The target is VapC, a bacterial ribonuclease that serves as the toxin of a toxin–antitoxin pair.

Target sequence: MSRAVLDASALLALLNQEVGAEKVAPFLADAAISTVNLAEVVTRLALAGMPESAIREVLNVLPLETVLFDVEQSIEVGLLAPATRPSGLSLGDRVCLVLARRLDATAVTADQAWADIDAGVSVKLIR

Starting binder, an 80-residue miniprotein: MEEIQKKDGEEAAKPIDNILEAALKGSDSGNKLSAIEVKRIAYDPSLSFEEKVKKIKDNTNLPELIIQMLVKYYEKKAAQ

The site is a largely nonpolar surface of helices and loops, running from target L14 to A29 and from G49 to P63, with polar residues such as Q17, E22 and E57 among them. The binder meets it mainly with helices 1 and 4. All structures and effects on binding described here come from computation, not measurement. Every substitution is in the binder, and each mutant is built on and compared with the template, the best design up to that point.

The first mutant is I19L, in helix 1, where the isoleucine rests against target L14, L15 and L62. Judged against the template, its predicted hold on the target is looser. The mutant cannot be placed reliably on the target. Since leucine and isoleucine are equal in size, this hydrophobic patch probably discriminates by shape.

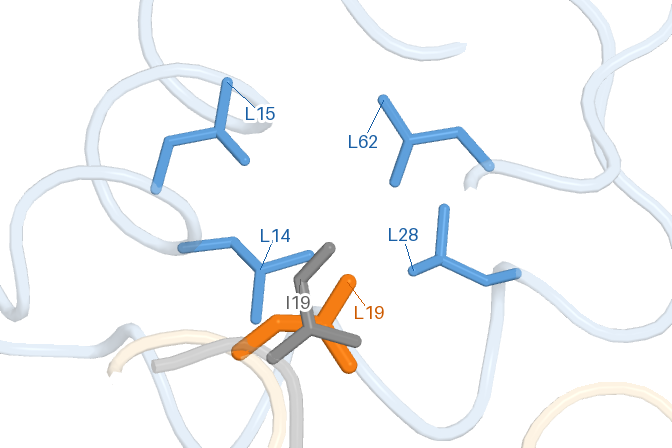
I19L beside target L14, L15, L28 and L62, with the old side chain gray, the new one orange and target residues blue. These views use one predicted model apiece and draw its polar contacts as dashes; some don't hold up in repeat predictions, and the text doesn't count them.

The next mutant combines D8Y, A12T and A22G in helix 1. Binder D8 grazes target P51, while the two alanines lie against target A54 and A21, respectively. Predicted binding relative to the template is weaker, and no dependable binding arrangement emerges. Glycine may loosen the helix, or the larger residues may fit poorly, but their effects cannot be separated.

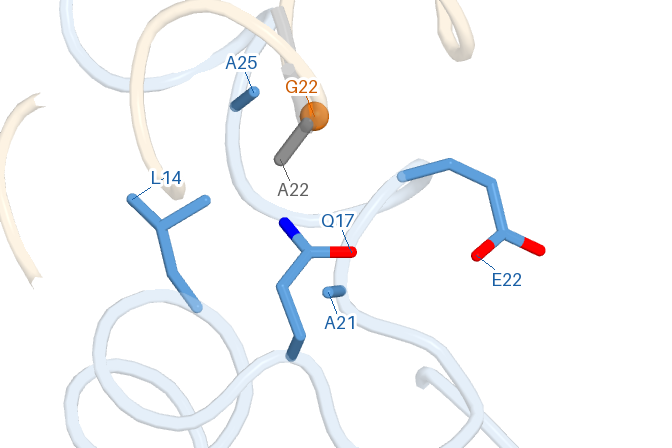
A22G with target L14, Q17, A21, E22 and A25.

I16Y, A23L and M69F are made together. In helix 1, I16 contacts target V58 and V61, and A23 brushes target A25; in helix 4, M69 contacts target V61 and P63. It seems from the prediction that this mutant binds far less strongly than the template. Its position on the target is uncertain. All the substitutions add bulk, so crowding is a plausible cause.

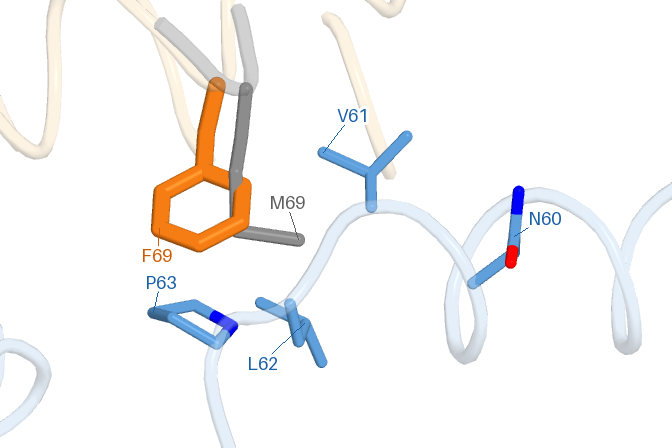
M69F with target N60, V61, L62 and P63.

D8A and G26A lie far apart along helix 1, where D8 lightly touches target P51 and G26 skims target E22 and P26. This mutant's computed hold is firmer than the template's. A26 now nestles against both of those neighbors, and A8 makes slight contact with target P51 and A54. Alanine favors helix formation and supplies a small nonpolar surface, which could help at either position. Both substitutions enter the template.

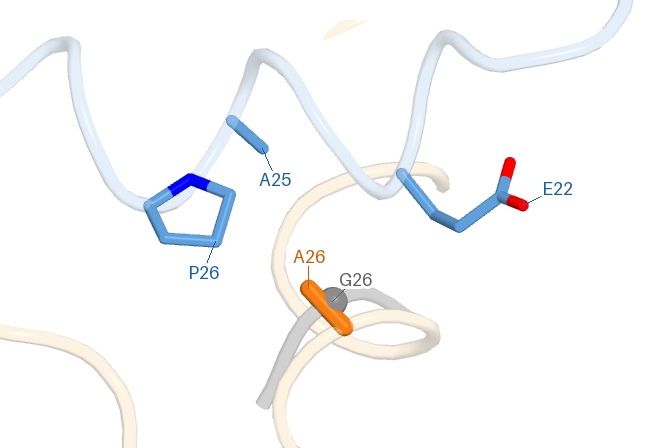
G26A with target E22, A25 and P26.

E11R reverses the charge of a helix 1 residue that lies against target P51. Compared with the template, modelled binding is weaker. The arginine keeps that contact and forms a hydrogen bond to the backbone of target G49, but binder N18 loses its packing against target L15. An added hydrogen bond need not pay, perhaps here because a charged group suits these nonpolar surroundings poorly.

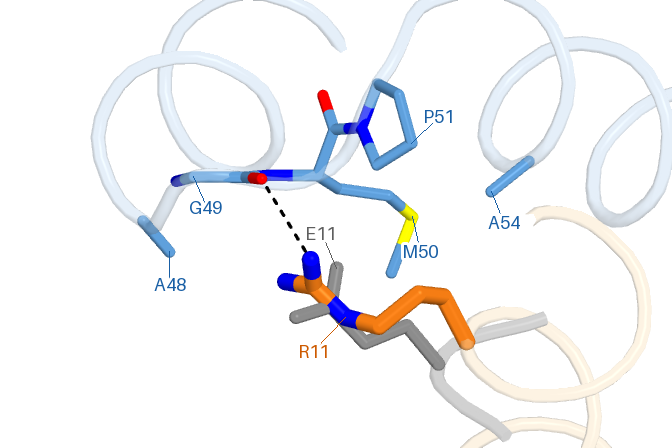
E11R with target A48, G49, M50, P51 and A54.

L65M alters a helix 4 leucine that sits against target A29 and P63. The mutant is expected to bind about as strongly as the template, and it is not kept. Methionine makes the same contacts, suggesting that this position accepts nonpolar side chains of more than one shape.

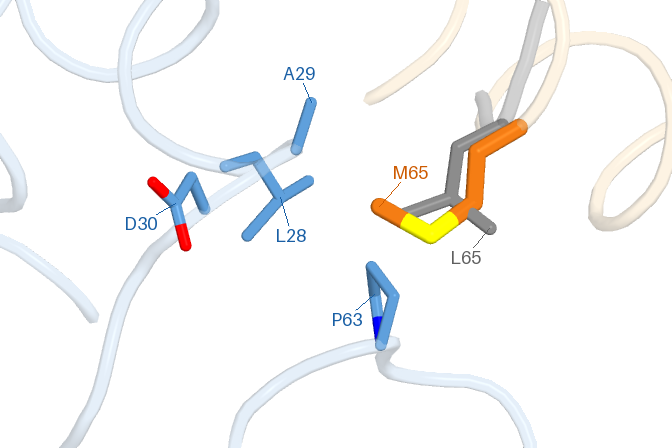
L65M with target L28, A29, D30 and P63.

E11M is paired with I66V. Binder E11 contacts target P51, and I66, in helix 4, contacts target L28 and A29. The predicted hold is neither firmer nor looser than the template's, so neither substitution is retained. M11 covers target M50 as well as P51, whereas the shorter V66 only grazes target L28 and P63. Nearby, binder L65 and M69 lose contacts, while I16 and I19 gain some. Gains along helix 1 may be offsetting losses along helix 4.

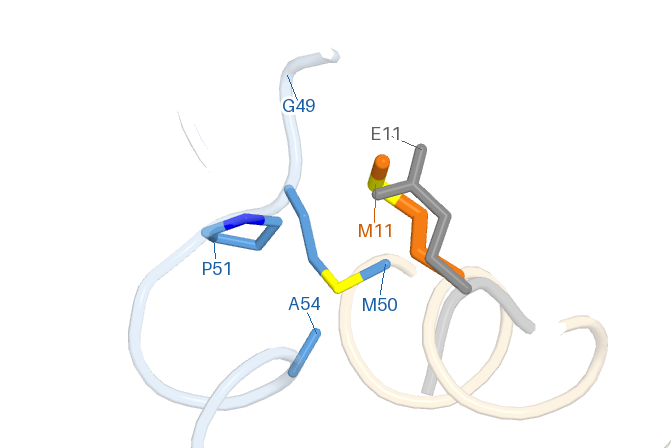
E11M with target G49, M50, P51 and A54.

N18S shortens a helix 1 asparagine that hydrogen-bonds to the backbone of target L15 and lies against target L15 and Q17. Predicted binding is far weaker than the template's, and the mutant has no well-defined placement. Serine can also donate a hydrogen bond, but it is probably too short to reproduce this one or to fill the same space.

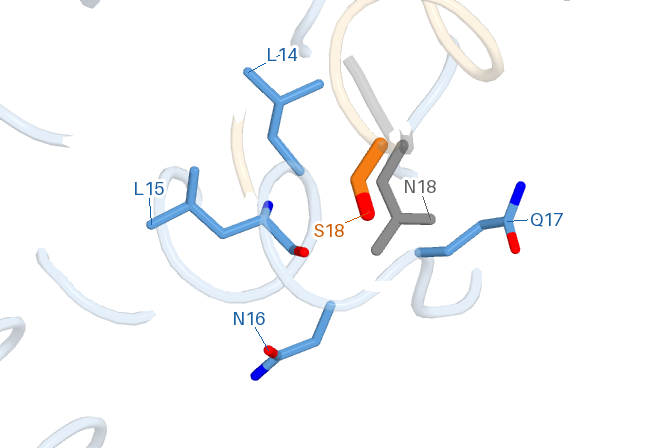
N18S, laid onto the template's pose, with target L14, L15, N16 and Q17.

The next mutant carries A12F, E21T and K77Y. Binder A12 contacts target A54 and E57, E21 brushes target Q17, and K77, in helix 4, forms a salt bridge with target E57. It appears to bind less strongly than the template in the prediction. F12 lies against target E57 and V58, T21 still brushes Q17, and Y77 hydrogen-bonds to E57. Giving up the charge pair may be costly, as may the added bulk at position 12.

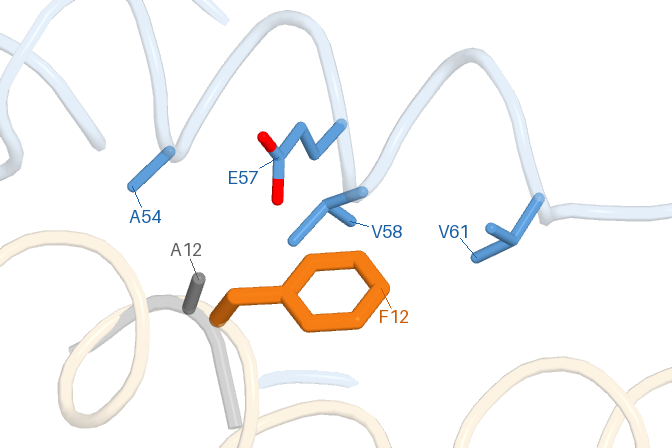
A12F with target A54, E57, V58 and V61.

I16V and A23I change helix 1 residues that, respectively, contact target V61 and graze target A25. Judged against the template, the computed hold is much looser, with no trustworthy arrangement of the complex. As in the earlier mutant containing I16Y and A23L, position 16 loses its isoleucine while position 23 grows. Either change could be responsible.

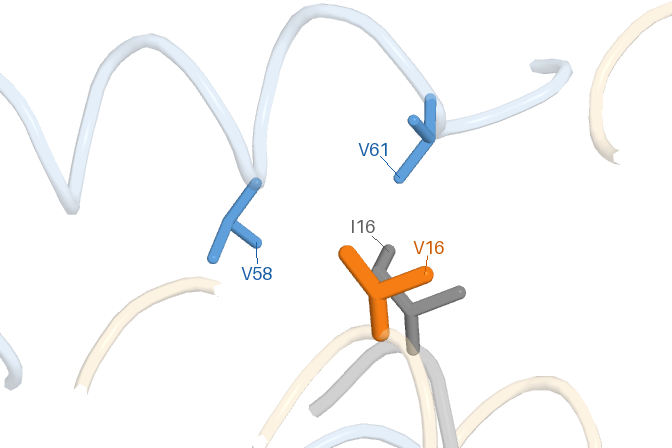
I16V with target V58 and V61.

A12L, I66T and Y73H come next. Binder A12 contacts target A54 and E57, and I66 contacts target L28 and A29. Y73, in helix 4, lies against target E57 and V61 and hydrogen-bonds to E57. Against the template, predicted binding is weaker. The binder shifts, leaving L12 without a stable contact and drawing binder I19 away from target L14. T66 hydrogen-bonds to the backbone of target V61, and H73 keeps the bond to E57, but these polar links apparently do not replace the lost nonpolar packing.

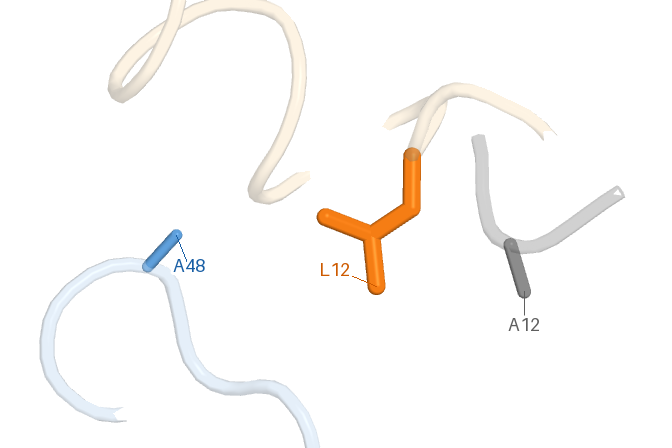
A12L, with the old binder laid onto the new pose, and target A48.

E21L and K25A in helix 1 are combined with I66V. Binder E21 lightly touches target Q17, K25 rests against target E22, and I66 contacts target L28 and A29. This mutant is expected to bind less strongly than the template. L21 adds no new contact, A25 hardly reaches target E22, and V66 retains only target L28. Binder A26 also loses target E22, and L65 loses target A29. The shorter side chains seem to thin out this end of the interface.

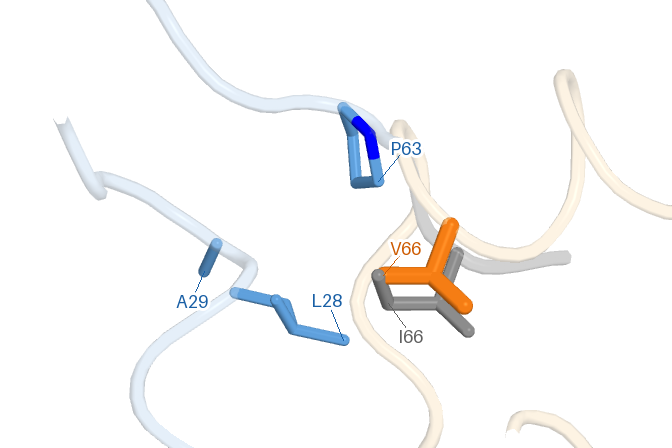
I66V with target L28, A29 and P63.

P15A replaces a proline within helix 1 that contacts target L15 and V58. The mutant's modelled hold is firmer than the template's, and P15A is carried forward. The alanine keeps only V58, while binder E11 and N18 lose packing against target P51 and L15, respectively, so the contacts do not explain the gain. A more regular helix might, since alanine supplies the backbone NH that proline lacks.

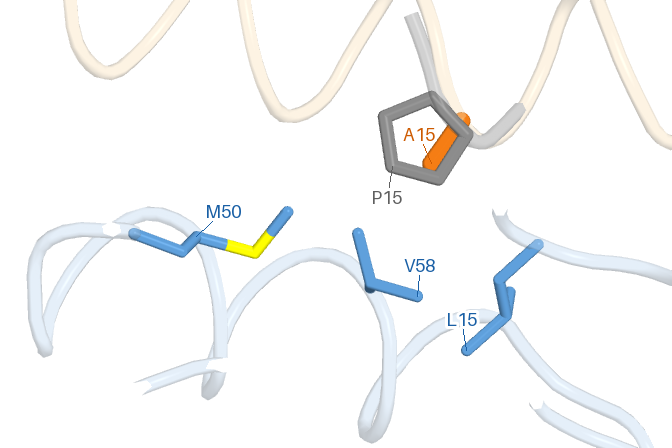
P15A with target L15, M50 and V58.

E11M is now tested alone, on a template whose E11 only skims target G49, M50, P51 and A54. Predicted binding is stronger, and the mutant becomes the template. M11 settles against target M50 and P51, probably because a flexible, uncharged chain suits this patch better than glutamate or arginine does. I66V may have masked the benefit earlier, although the template has also changed since then.

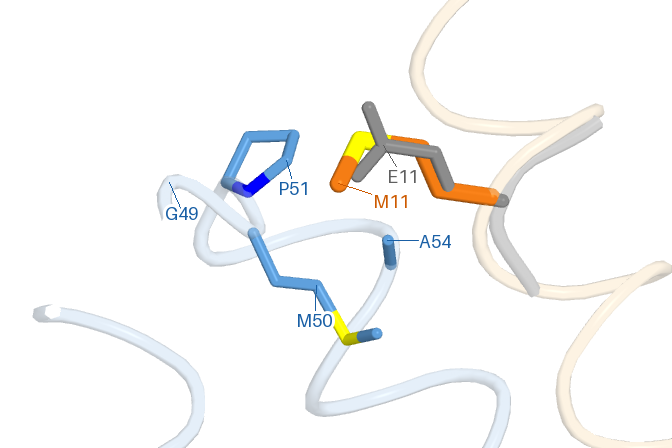
E11M with target G49, M50, P51 and A54.

A26G and Y73S are made together. Binder A26 contacts target E22 and P26, while Y73 lies against target E57 and V61 and hydrogen-bonds to E57. The prediction is that this mutant binds far less strongly than the template. G26 only skims its former partners, and S73 loses E57 and scarcely reaches V61. Removing side-chain surface from both helices is the likely cause, though the share of each is unknown.

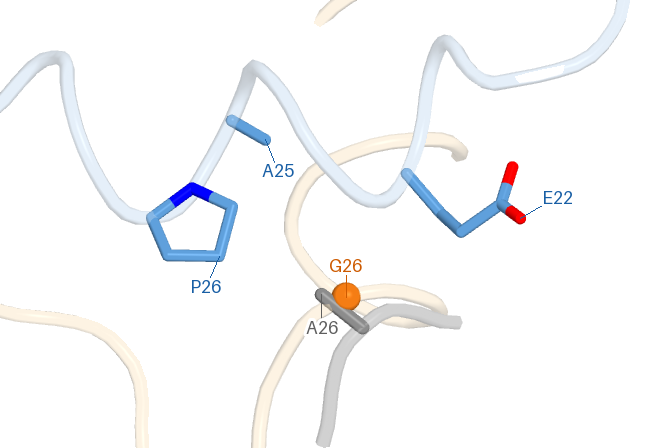
A26G with target E22, A25 and P26.

Another mutant combines A23S, L65I and Y73F. Binder A23 grazes target A25, L65 contacts target A29 and P63, and Y73 has its ring against target E57 and V61, with a hydrogen bond to E57. The computed hold is firmer than the template's, and all three substitutions are kept. S23 and I65 preserve the old contacts, and F73 keeps the ring packing without the hydrogen bond, while binder I16 loses target V61. The contacts do not reveal the source of the gain, but they suggest that the tyrosine hydroxyl is dispensable.

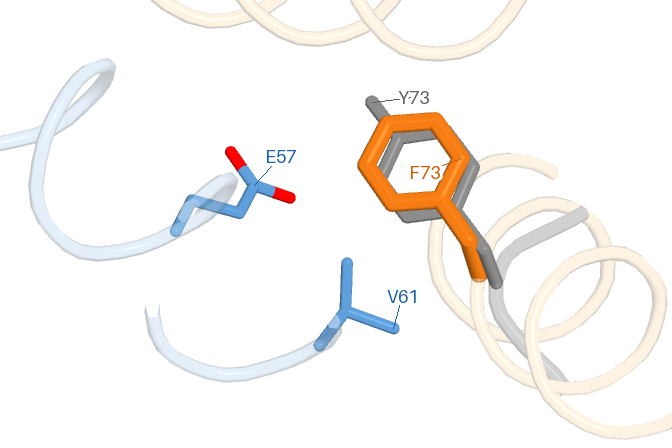
Y73F with target E57 and V61.

P45K changes a binder loop residue that makes no lasting contact with the target. Predicted binding is equivalent to the template's, and the substitution is not kept. The lysine also stays clear of the target, which probably explains the lack of effect.

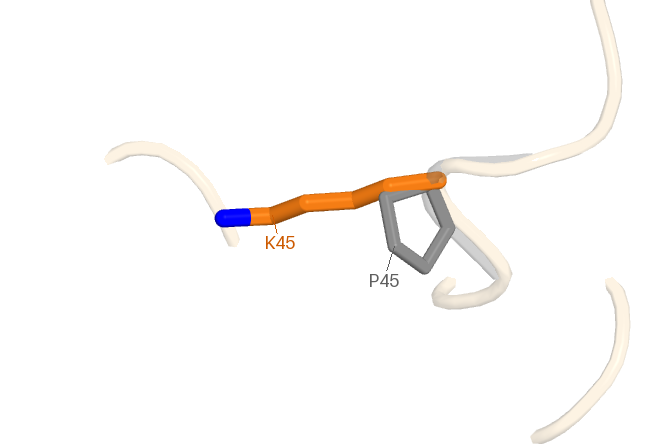
P45K, with no target residue near enough to be drawn.

The best design overall therefore carries D8A, E11M, P15A, A23S, G26A, L65I and Y73F. Its interface is modelled with confidence, and its predicted binding is far stronger than that of the starting binder.

Final sequence: MEEIQKKAGEMAAKAIDNILEASLKASDSGNKLSAIEVKRIAYDPSLSFEEKVKKIKDNTNLPEIIIQMLVKFYEKKAAQ

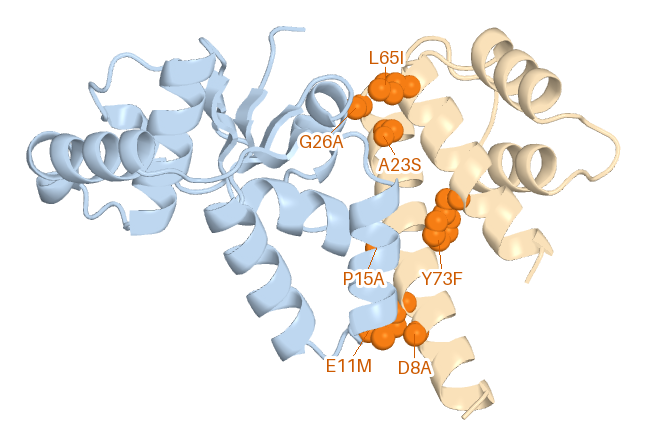
The final complex, with the target pale blue, the binder pale orange and side chains that differ from the start as orange spheres.

Against this target, the predictions favor close nonpolar packing supported by a few well-placed polar contacts. The clearest evidence, from single substitutions, lies in binder helix 1: methionine at 11 against target M50 and P51, alanine rather than proline at 15 against V58, asparagine at 18 to reach the backbone of L15, and isoleucine rather than leucine at 19 against L14 and L15.

Combined substitutions suggest, less securely, keeping binder positions 8, 12, 22, 23 and 26 small and retaining I16. In helix 4, they favor a medium nonpolar side chain at 65 and isoleucine at 66 by target L28, A29 and P63, methionine at 69 and a six-membered aromatic ring at 73 over target V61, and lysine at 77 to pair with target E57. The predictions argue against charge at binder position 11, glycine at contact positions in helix 1, bulk where small residues already fit, and trading hydrophobic packing for hydrogen bonds.